Engineer: The target is a Thoeris anti-defense 2-like domain-containing protein from Staphylococcus: MNIQEATKLAMKQGKAIYRKDLRNEGLRGEILPTNDPFHGMIYTIADKKSYKQRWQPMAEDLISNEWFVLGE

The starting nanobody, numbered sequentially, is: QVQLVESGGGLVQAGGSLRLSCAASGSLSDNVVMGWYRQAPGKERELVAAINYEGEELYADSVKGRFTISRDNAKNTVYLQMNSLKPEDTAVYYCNFADLFYDDDDIYYYAYWGKGTPVTVSS

Modelled complex:
């Protein structure tokens, strides 16, 4: 999925999205989409639930077609 | 499931005041963000005010100094005190609760919306 499709689906489910290509390289970053004015898009790391920060996207993140919803 | 009920809307003269309330039923985490949004006919819904679980407040520029948001965590209730009302404040006002929580090492975000309470400010 592209980021628009993945974000829409994830928001319906209350879940995070990830790039499968990065996950296959061992990078465990996950993005929880929110419209919350204090949080926005939250970056977290799988299996480290206390870690969270505002997502700082790279251009490749926005154009990627490798986005998936967590647990799907 | 969480249900939100707004109250306190109605018709008021310009320069008047209203106090909106929104109470949540059901289970919420300790990390809920409470807010008020409004939508006038033919316009997009816009943020009016929000308050986080630490008590930090945000306001739209158009309402700063006139509106005050507050919360009562024991009652899961958010309030909006609207003073010095103008005809431009006429809209349907929606409360929003955004719950950020962890379950089985995953992070979740759910947004709950009220049905809306109409506010009309006459000139």
């Amino acid at each position: 999925m592209n980021i628009q499709e993945a974000t829409k689906l994830a928001m319906k489910q209350g879940k995070a999205i990830y790039r499968k290509d990065l996950r296959n390289e061992g990078l465990r970053g996950e993005i929880l989409p929110t419209n919350d004015p204090f949080h926005g898009m939250i970056y977290t790391i799988a299996d480290k639930k206390s870690y969270k920060q505002r997502w700082q996207p790279m251009a490749e993140d926005l154009i990627s077609n490798e986005w998936f919803v967590l647990g799907e | 499931q969480v249900q939100l009920v707004e109250s306190g809307g109605g018709l008021v003269q310009a320069g008047g005041s209203l106090r909106l309330s929104c109470a949540a039923s059901g289970s919420l985490s300790d990390n809920v963000v409470m807010g008020w949004y409004r939508q006038a006919p033919g316009k997009e819904r816009e943020l009016v005010a929000a308050i986080n679980y630490e008590g930090e407040e945000l306001y739209a520029d158009s309402v700063k100094g006139r509106f005050t948001i507050s919360r009562d965590n024991a009652k899961n209730t958010v309030y909006l005190q609207m003073n010095s009302l103008k005809p431009e404040d006429t809209a349907v006002y929606y409360c929003n609760f955004a719950d950020l929580f962890y379950d089985d090492d995953d992070i979740y975000y759910y947004a709950y919306w009220g049905k809306g309470t109409p506010v009309t400010v006459s000139s």

Analyst: Every structure and binding change here is a computed prediction, not an observation.

Engineer: How does leucine in place of the binder's Tyr109, in CDR3, look for binding?

Analyst: Poor; predicted binding deteriorates. Tyr109 lies against target Leu32, Thr34 and Asp36 and makes a backbone hydrogen bond with Gly14. The variant has no reliable pose, but leucine probably covers that patch less well.

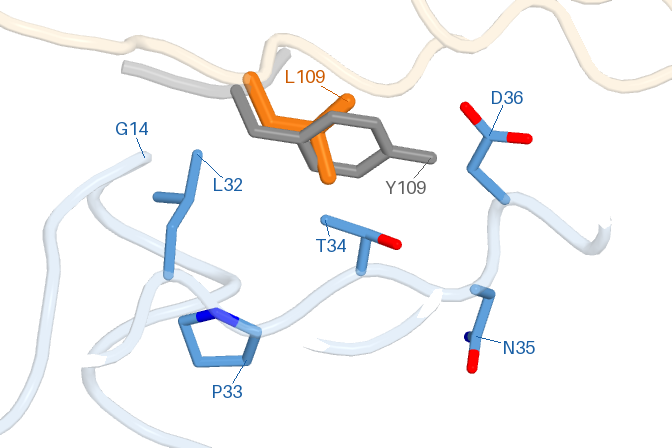
Leucine replacing Tyr109 near target Leu32 and Thr34, with the old side chain gray, the new orange and target residues blue. These views use one predicted model apiece and draw its polar contacts as dashes; the text counts only contacts that most of the models share.

Engineer: Does that swap plus tryptophan in place of CDR3's Tyr102 outperform the running best?

Analyst: No, it is predicted to underperform. Tyr102 touches target Lys49 and hydrogen-bonds to its backbone. The new contacts are uncertain, and Leu109 alone could explain the loss.

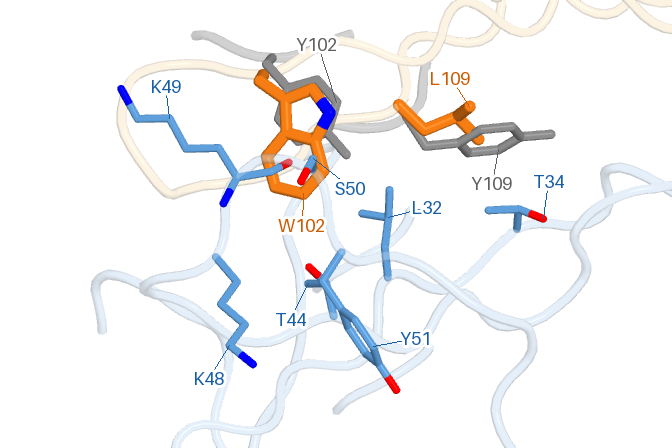
Leu109 and Trp102 with target Leu32, Thr34 and Lys49.

Engineer: Tighter or looser with phenylalanine in place of Leu58, in CDR2?

Analyst: Neither, really, in the prediction. Leu58 rests on target Pro37 and Phe38. Either hydrophobic side chain may suit them, though the ring's placement is unclear.

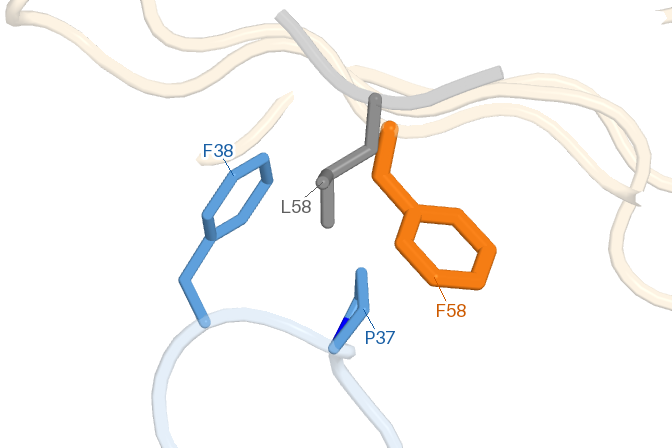
Phenylalanine replacing Leu58 beside target Pro37 and Phe38.

Engineer: Does binding survive serine in place of CDR2's Asn52, phenylalanine in place of Tyr102 and glycine in place of Tyr109?

Analyst: No, it is expected to weaken. Asn52 contacts target Phe38, position 102 loses its hydroxyl, and 109 loses its whole side chain. With three swaps and no dependable pose, blame can't be assigned.

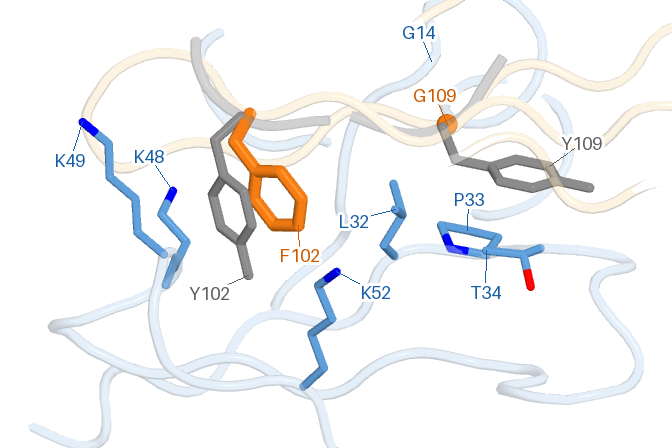
Gly109 and Phe102 with target Leu32, Thr34 and Lys49.

Engineer: Would glutamine in place of CDR3's Asp105 count as affinity maturation?

Analyst: No, predicted affinity stays flat. Glutamine's position is unresolved, but it cannot keep the salt bridge to target Lys49, so that pairing seems dispensable.

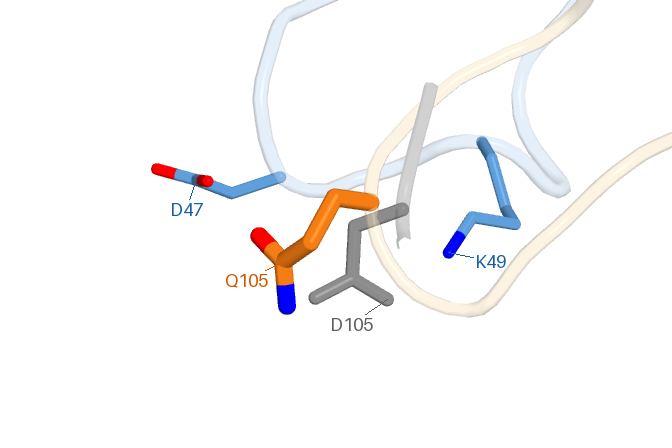
Glutamine replacing Asp105 near target Asp47 and Lys49.

Engineer: How about threonine in place of CDR1's Val33, with glutamate in place of Asp105 and leucine in place of Ile107 in CDR3?

Analyst: Promising: predicted binding improves, making this the running best. Thr33 keeps valine's contacts with target Asp36 and Phe38 and adds a hydrogen bond to Asp36. Leu107 still meets target Leu32. Glu105 only grazes target Lys49, whose salt bridge passes to binder Asp106, and binder Tyr109 gains a hydrogen bond to target Asn35's backbone. Threonine's hydroxyl plausibly helps, but no swap is isolated.

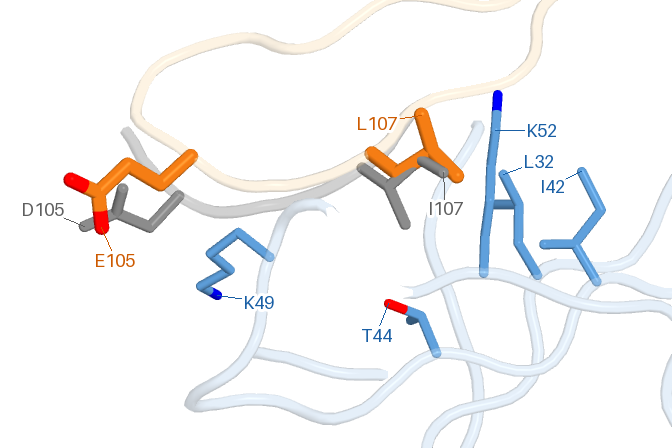
Leu107 and Glu105 with target Leu32, Ile42 and Lys49.

Engineer: Does isoleucine in place of Thr33, with leucine in place of CDR3's Ala98 and histidine in place of Glu105, beat that design?

Analyst: No, it falls short in the model, without a trustworthy pose. Ala98 and Glu105 hardly reach the target. Isoleucine cannot make threonine's hydrogen bond to target Asp36, which is one possible cause.

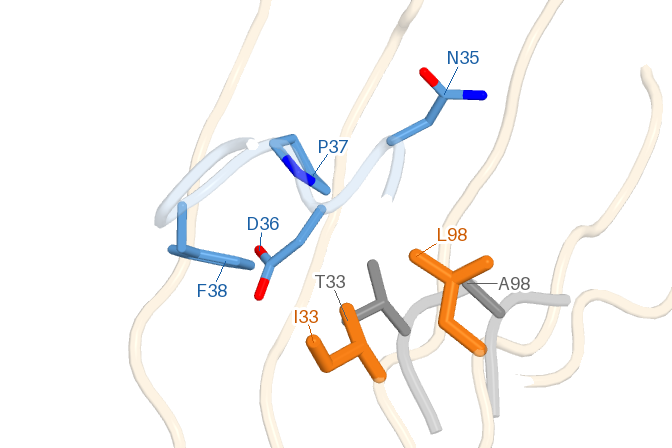
Ile33 and Leu98 near target Asp36 and Phe38.

Engineer: Tighter or looser with lysine in place of Ala98 and aspartate in place of Glu105?

Analyst: Predicted binding is about the same. Lys98 reaches target Asn35, Asp36 and Pro37, and Asp105 settles against target Lys49. Neither forms a salt bridge, and the extra contact brings no evident gain.

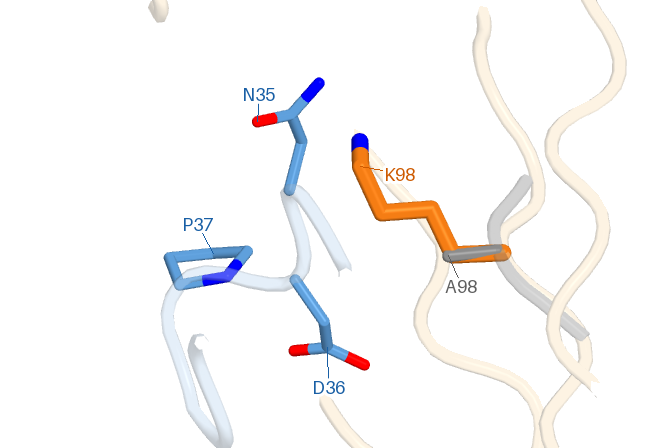
Lysine replacing Ala98 beside target Asn35, Asp36 and Pro37.

Engineer: Does binding withstand glycine in place of Leu107 and leucine in place of Tyr109?

Analyst: No, the model has it weakening sharply. Both original residues cover target Leu32. The variant's pose is uncertain, but stripping Leu107 probably compounds the loss of the ring.

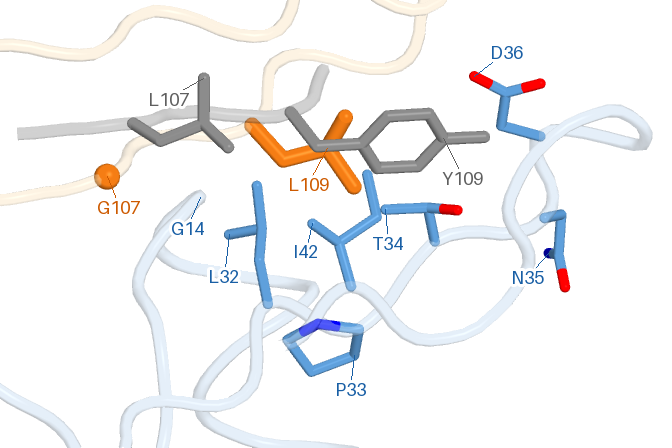
Gly107 and Leu109 near target Leu32, Thr34 and Ile42.

Engineer: Would valine in place of CDR2's Ile51 and arginine in place of Tyr102 mature affinity?

Analyst: No, computed affinity stays level. Either residue at 51 just brushes target Phe38. Arg102 largely loses touch with the similarly charged target Lys49, and binder Asp106's salt bridge disappears. The contacts don't explain why this costs so little.

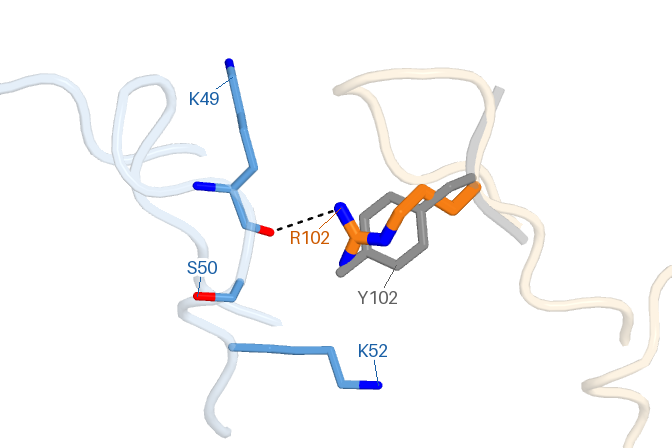
Arginine replacing Tyr102 near target Lys49 and Lys52.

Engineer: How does histidine in place of CDR3's Asp106 look?

Analyst: Good: predicted binding improves, and it becomes the running best. Asp106 pairs with target Lys49, but in the starting design it sits near target Glu30, another negative charge. Histidine instead hydrogen-bonds to Glu30 and touches target Leu70, so it probably turns repulsion into attraction.

The surroundings shift too. Binder Asn31 meets target Tyr51, binder Glu54 pairs with target Lys52, and binder Glu105 gains a backbone hydrogen bond with target Asp47. Binder Tyr102 and Tyr110 lose their hydrogen bonds to the backbone of target Lys49 and Gln13, respectively.

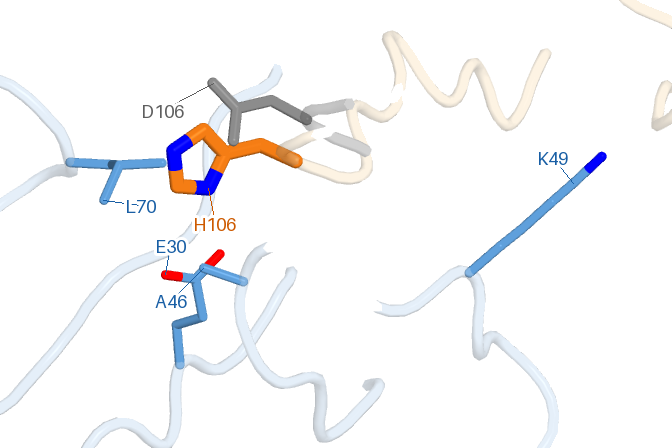
Histidine replacing Asp106 near target Glu30, Lys49 and Leu70.

Engineer: Do three CDR3 swaps, aspartate in place of Leu100, proline in place of Tyr102 and aspartate in place of Tyr110, outperform it?

Analyst: No, they are predicted to do far worse, with no settled pose. Leu100 lies against target His39 and Ile42, Tyr102 along target Asp47 to Lys49, and Tyr110 against target Gly14. Charges replacing that packing could be costly, as could proline's constraint on the loop.

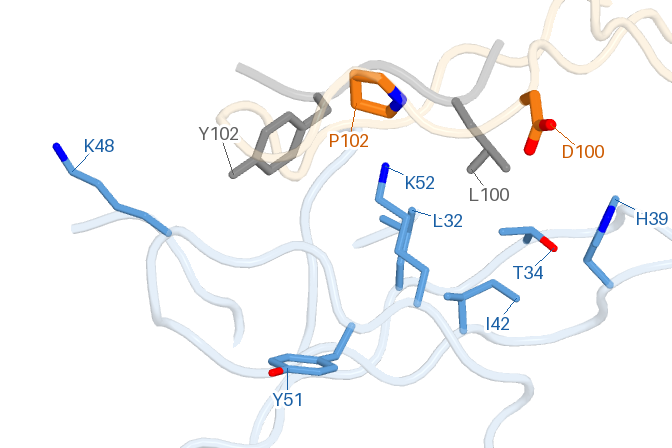
Asp100 and Pro102 near target His39, Ile42 and Lys48.

Engineer: Tighter or looser with methionine in place of Ile51, threonine in place of Leu100 and phenylalanine in place of Leu107?

Analyst: Neither, by prediction. Met51 stays peripheral, and Thr100 lets go of target His39 and Ile42. Leu107 touches target Leu32, Ile42, Thr44 and Tyr51, whereas Phe107 meets Thr44 and Lys49. Contacts thin out, so they don't account for the tie.

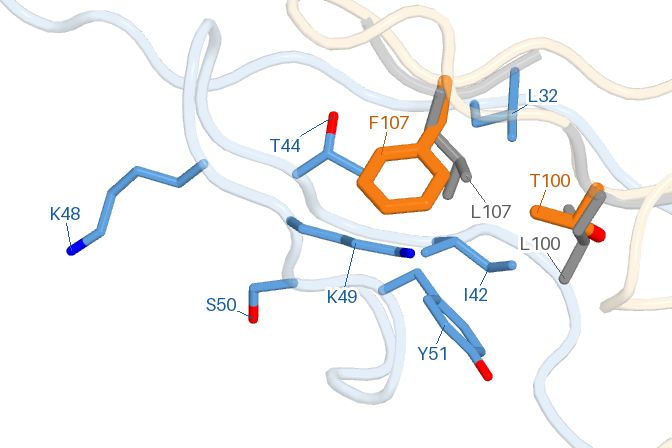
Phe107 and Thr100 near target Leu32, Ile42 and Thr44.

Engineer: Does binding stay intact with tyrosine in place of Asn52 and valine in place of Ala98?

Analyst: No, a large drop is predicted. Tyrosine may crowd target Phe38, or branched valine may fit badly near target Asp36. Without a credible pose, both remain guesses.

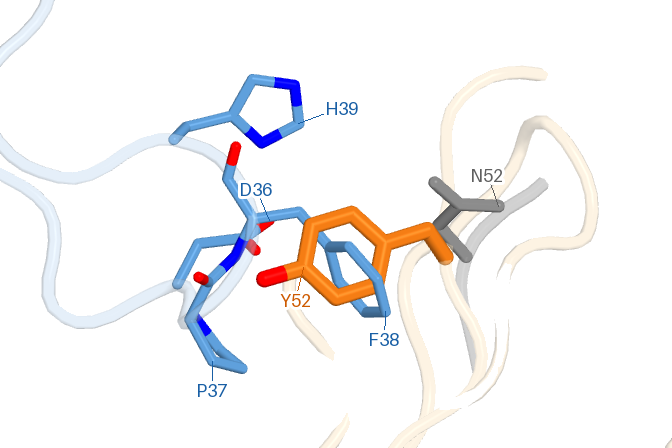
Tyrosine replacing Asn52 near target Phe38, with the variant laid onto the earlier design's pose.

Engineer: Would tyrosine in place of CDR1's Asn31 and phenylalanine in place of Tyr109 mature affinity?

Analyst: No, they erode predicted affinity. Asn31 touches target Tyr51, while Tyr31 finds no lasting partner. Phe109 retains target Gly14, Leu32 and Thr34 and touches Asp36, but loses Met11 and the hydrogen bond to Asn35. Binder Glu54's salt bridge also goes. Either swap could be responsible.

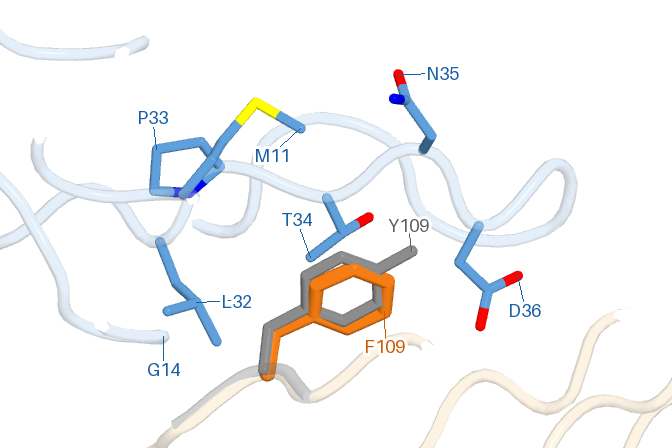
Phenylalanine replacing Tyr109 near target Met11, Leu32 and Asn35.

Engineer: How do tyrosine in place of Leu100 and tryptophan in place of Tyr102 look?

Analyst: Favorable: predicted binding improves, and both carry forward. Tyr100 keeps target His39 and Ile42, adds Leu32 and Asp36, and hydrogen-bonds to Asp36. Trp102 lies along target Asp47, Lys48 and Lys49, giving up tyrosine's hydrogen bond to Asp47's backbone. Binder Ala98 closes on target Asp36, while binder Tyr110 leaves target Gly14. The larger rings probably fill the site better, though their shares can't be separated.

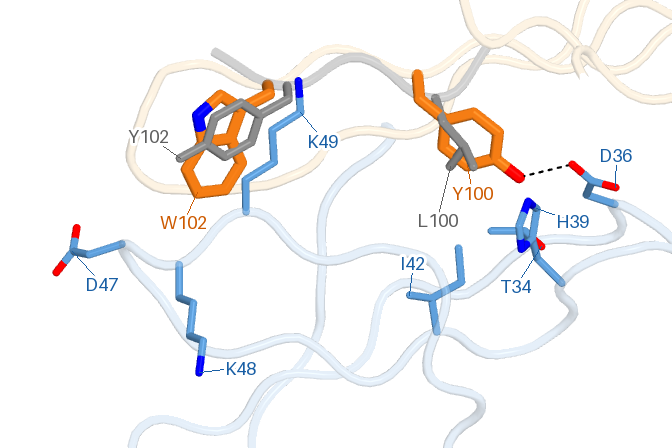
Tyr100 and Trp102 with target Asp36, His39, Ile42 and Lys49.

Engineer: Which design is best overall?

Analyst: That one, predicted to bind far better than the start, with moderate confidence in its interface. It carries Thr33, Tyr100, Trp102, Glu105, His106 and Leu107: QVQLVESGGGLVQAGGSLRLSCAASGSLSDNVTMGWYRQAPGKERELVAAINYEGEELYADSVKGRFTISRDNAKNTVYLQMNSLKPEDTAVYYCNFADYFWDDEHLYYYAYWGKGTPVTVSS

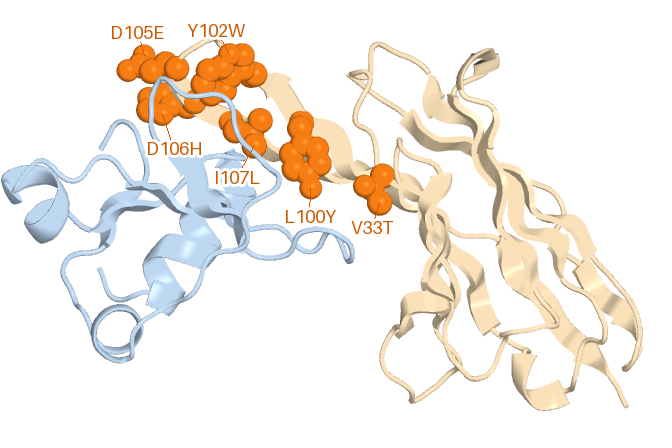
The final complex, with the target pale blue, the binder pale orange and side chains differing from the start as orange spheres.

Engineer: What does this target want from a binder?

Analyst: The predictions favor a CDR3 that covers target Leu32 and its neighbors, with tyrosine at binder positions 100 and 109 and a hydrophobic side chain at 107. They favor hydroxyls at 33 and 100 for target Asp36, and an aromatic at 102 along target Asp47 to Lys49, though those swaps come only in combination. The clearest single gain is histidine at 106, facing target Glu30.

Binder Leu47, Ala50, Asn52, Glu56 and Leu58 cradle target Pro37 and Phe38, where a ring at 58 adds nothing evident. Positions 51 and 105 appear tolerant, and salt bridges to target Lys49 seem optional.

The predictions argue against removing the ring at 109 or keeping aspartate near target Glu30. More tentatively, since these swaps come in groups, avoid glycine at 107, aspartate at 100 or 110, proline at 102, and tyrosine at 52 with valine at 98.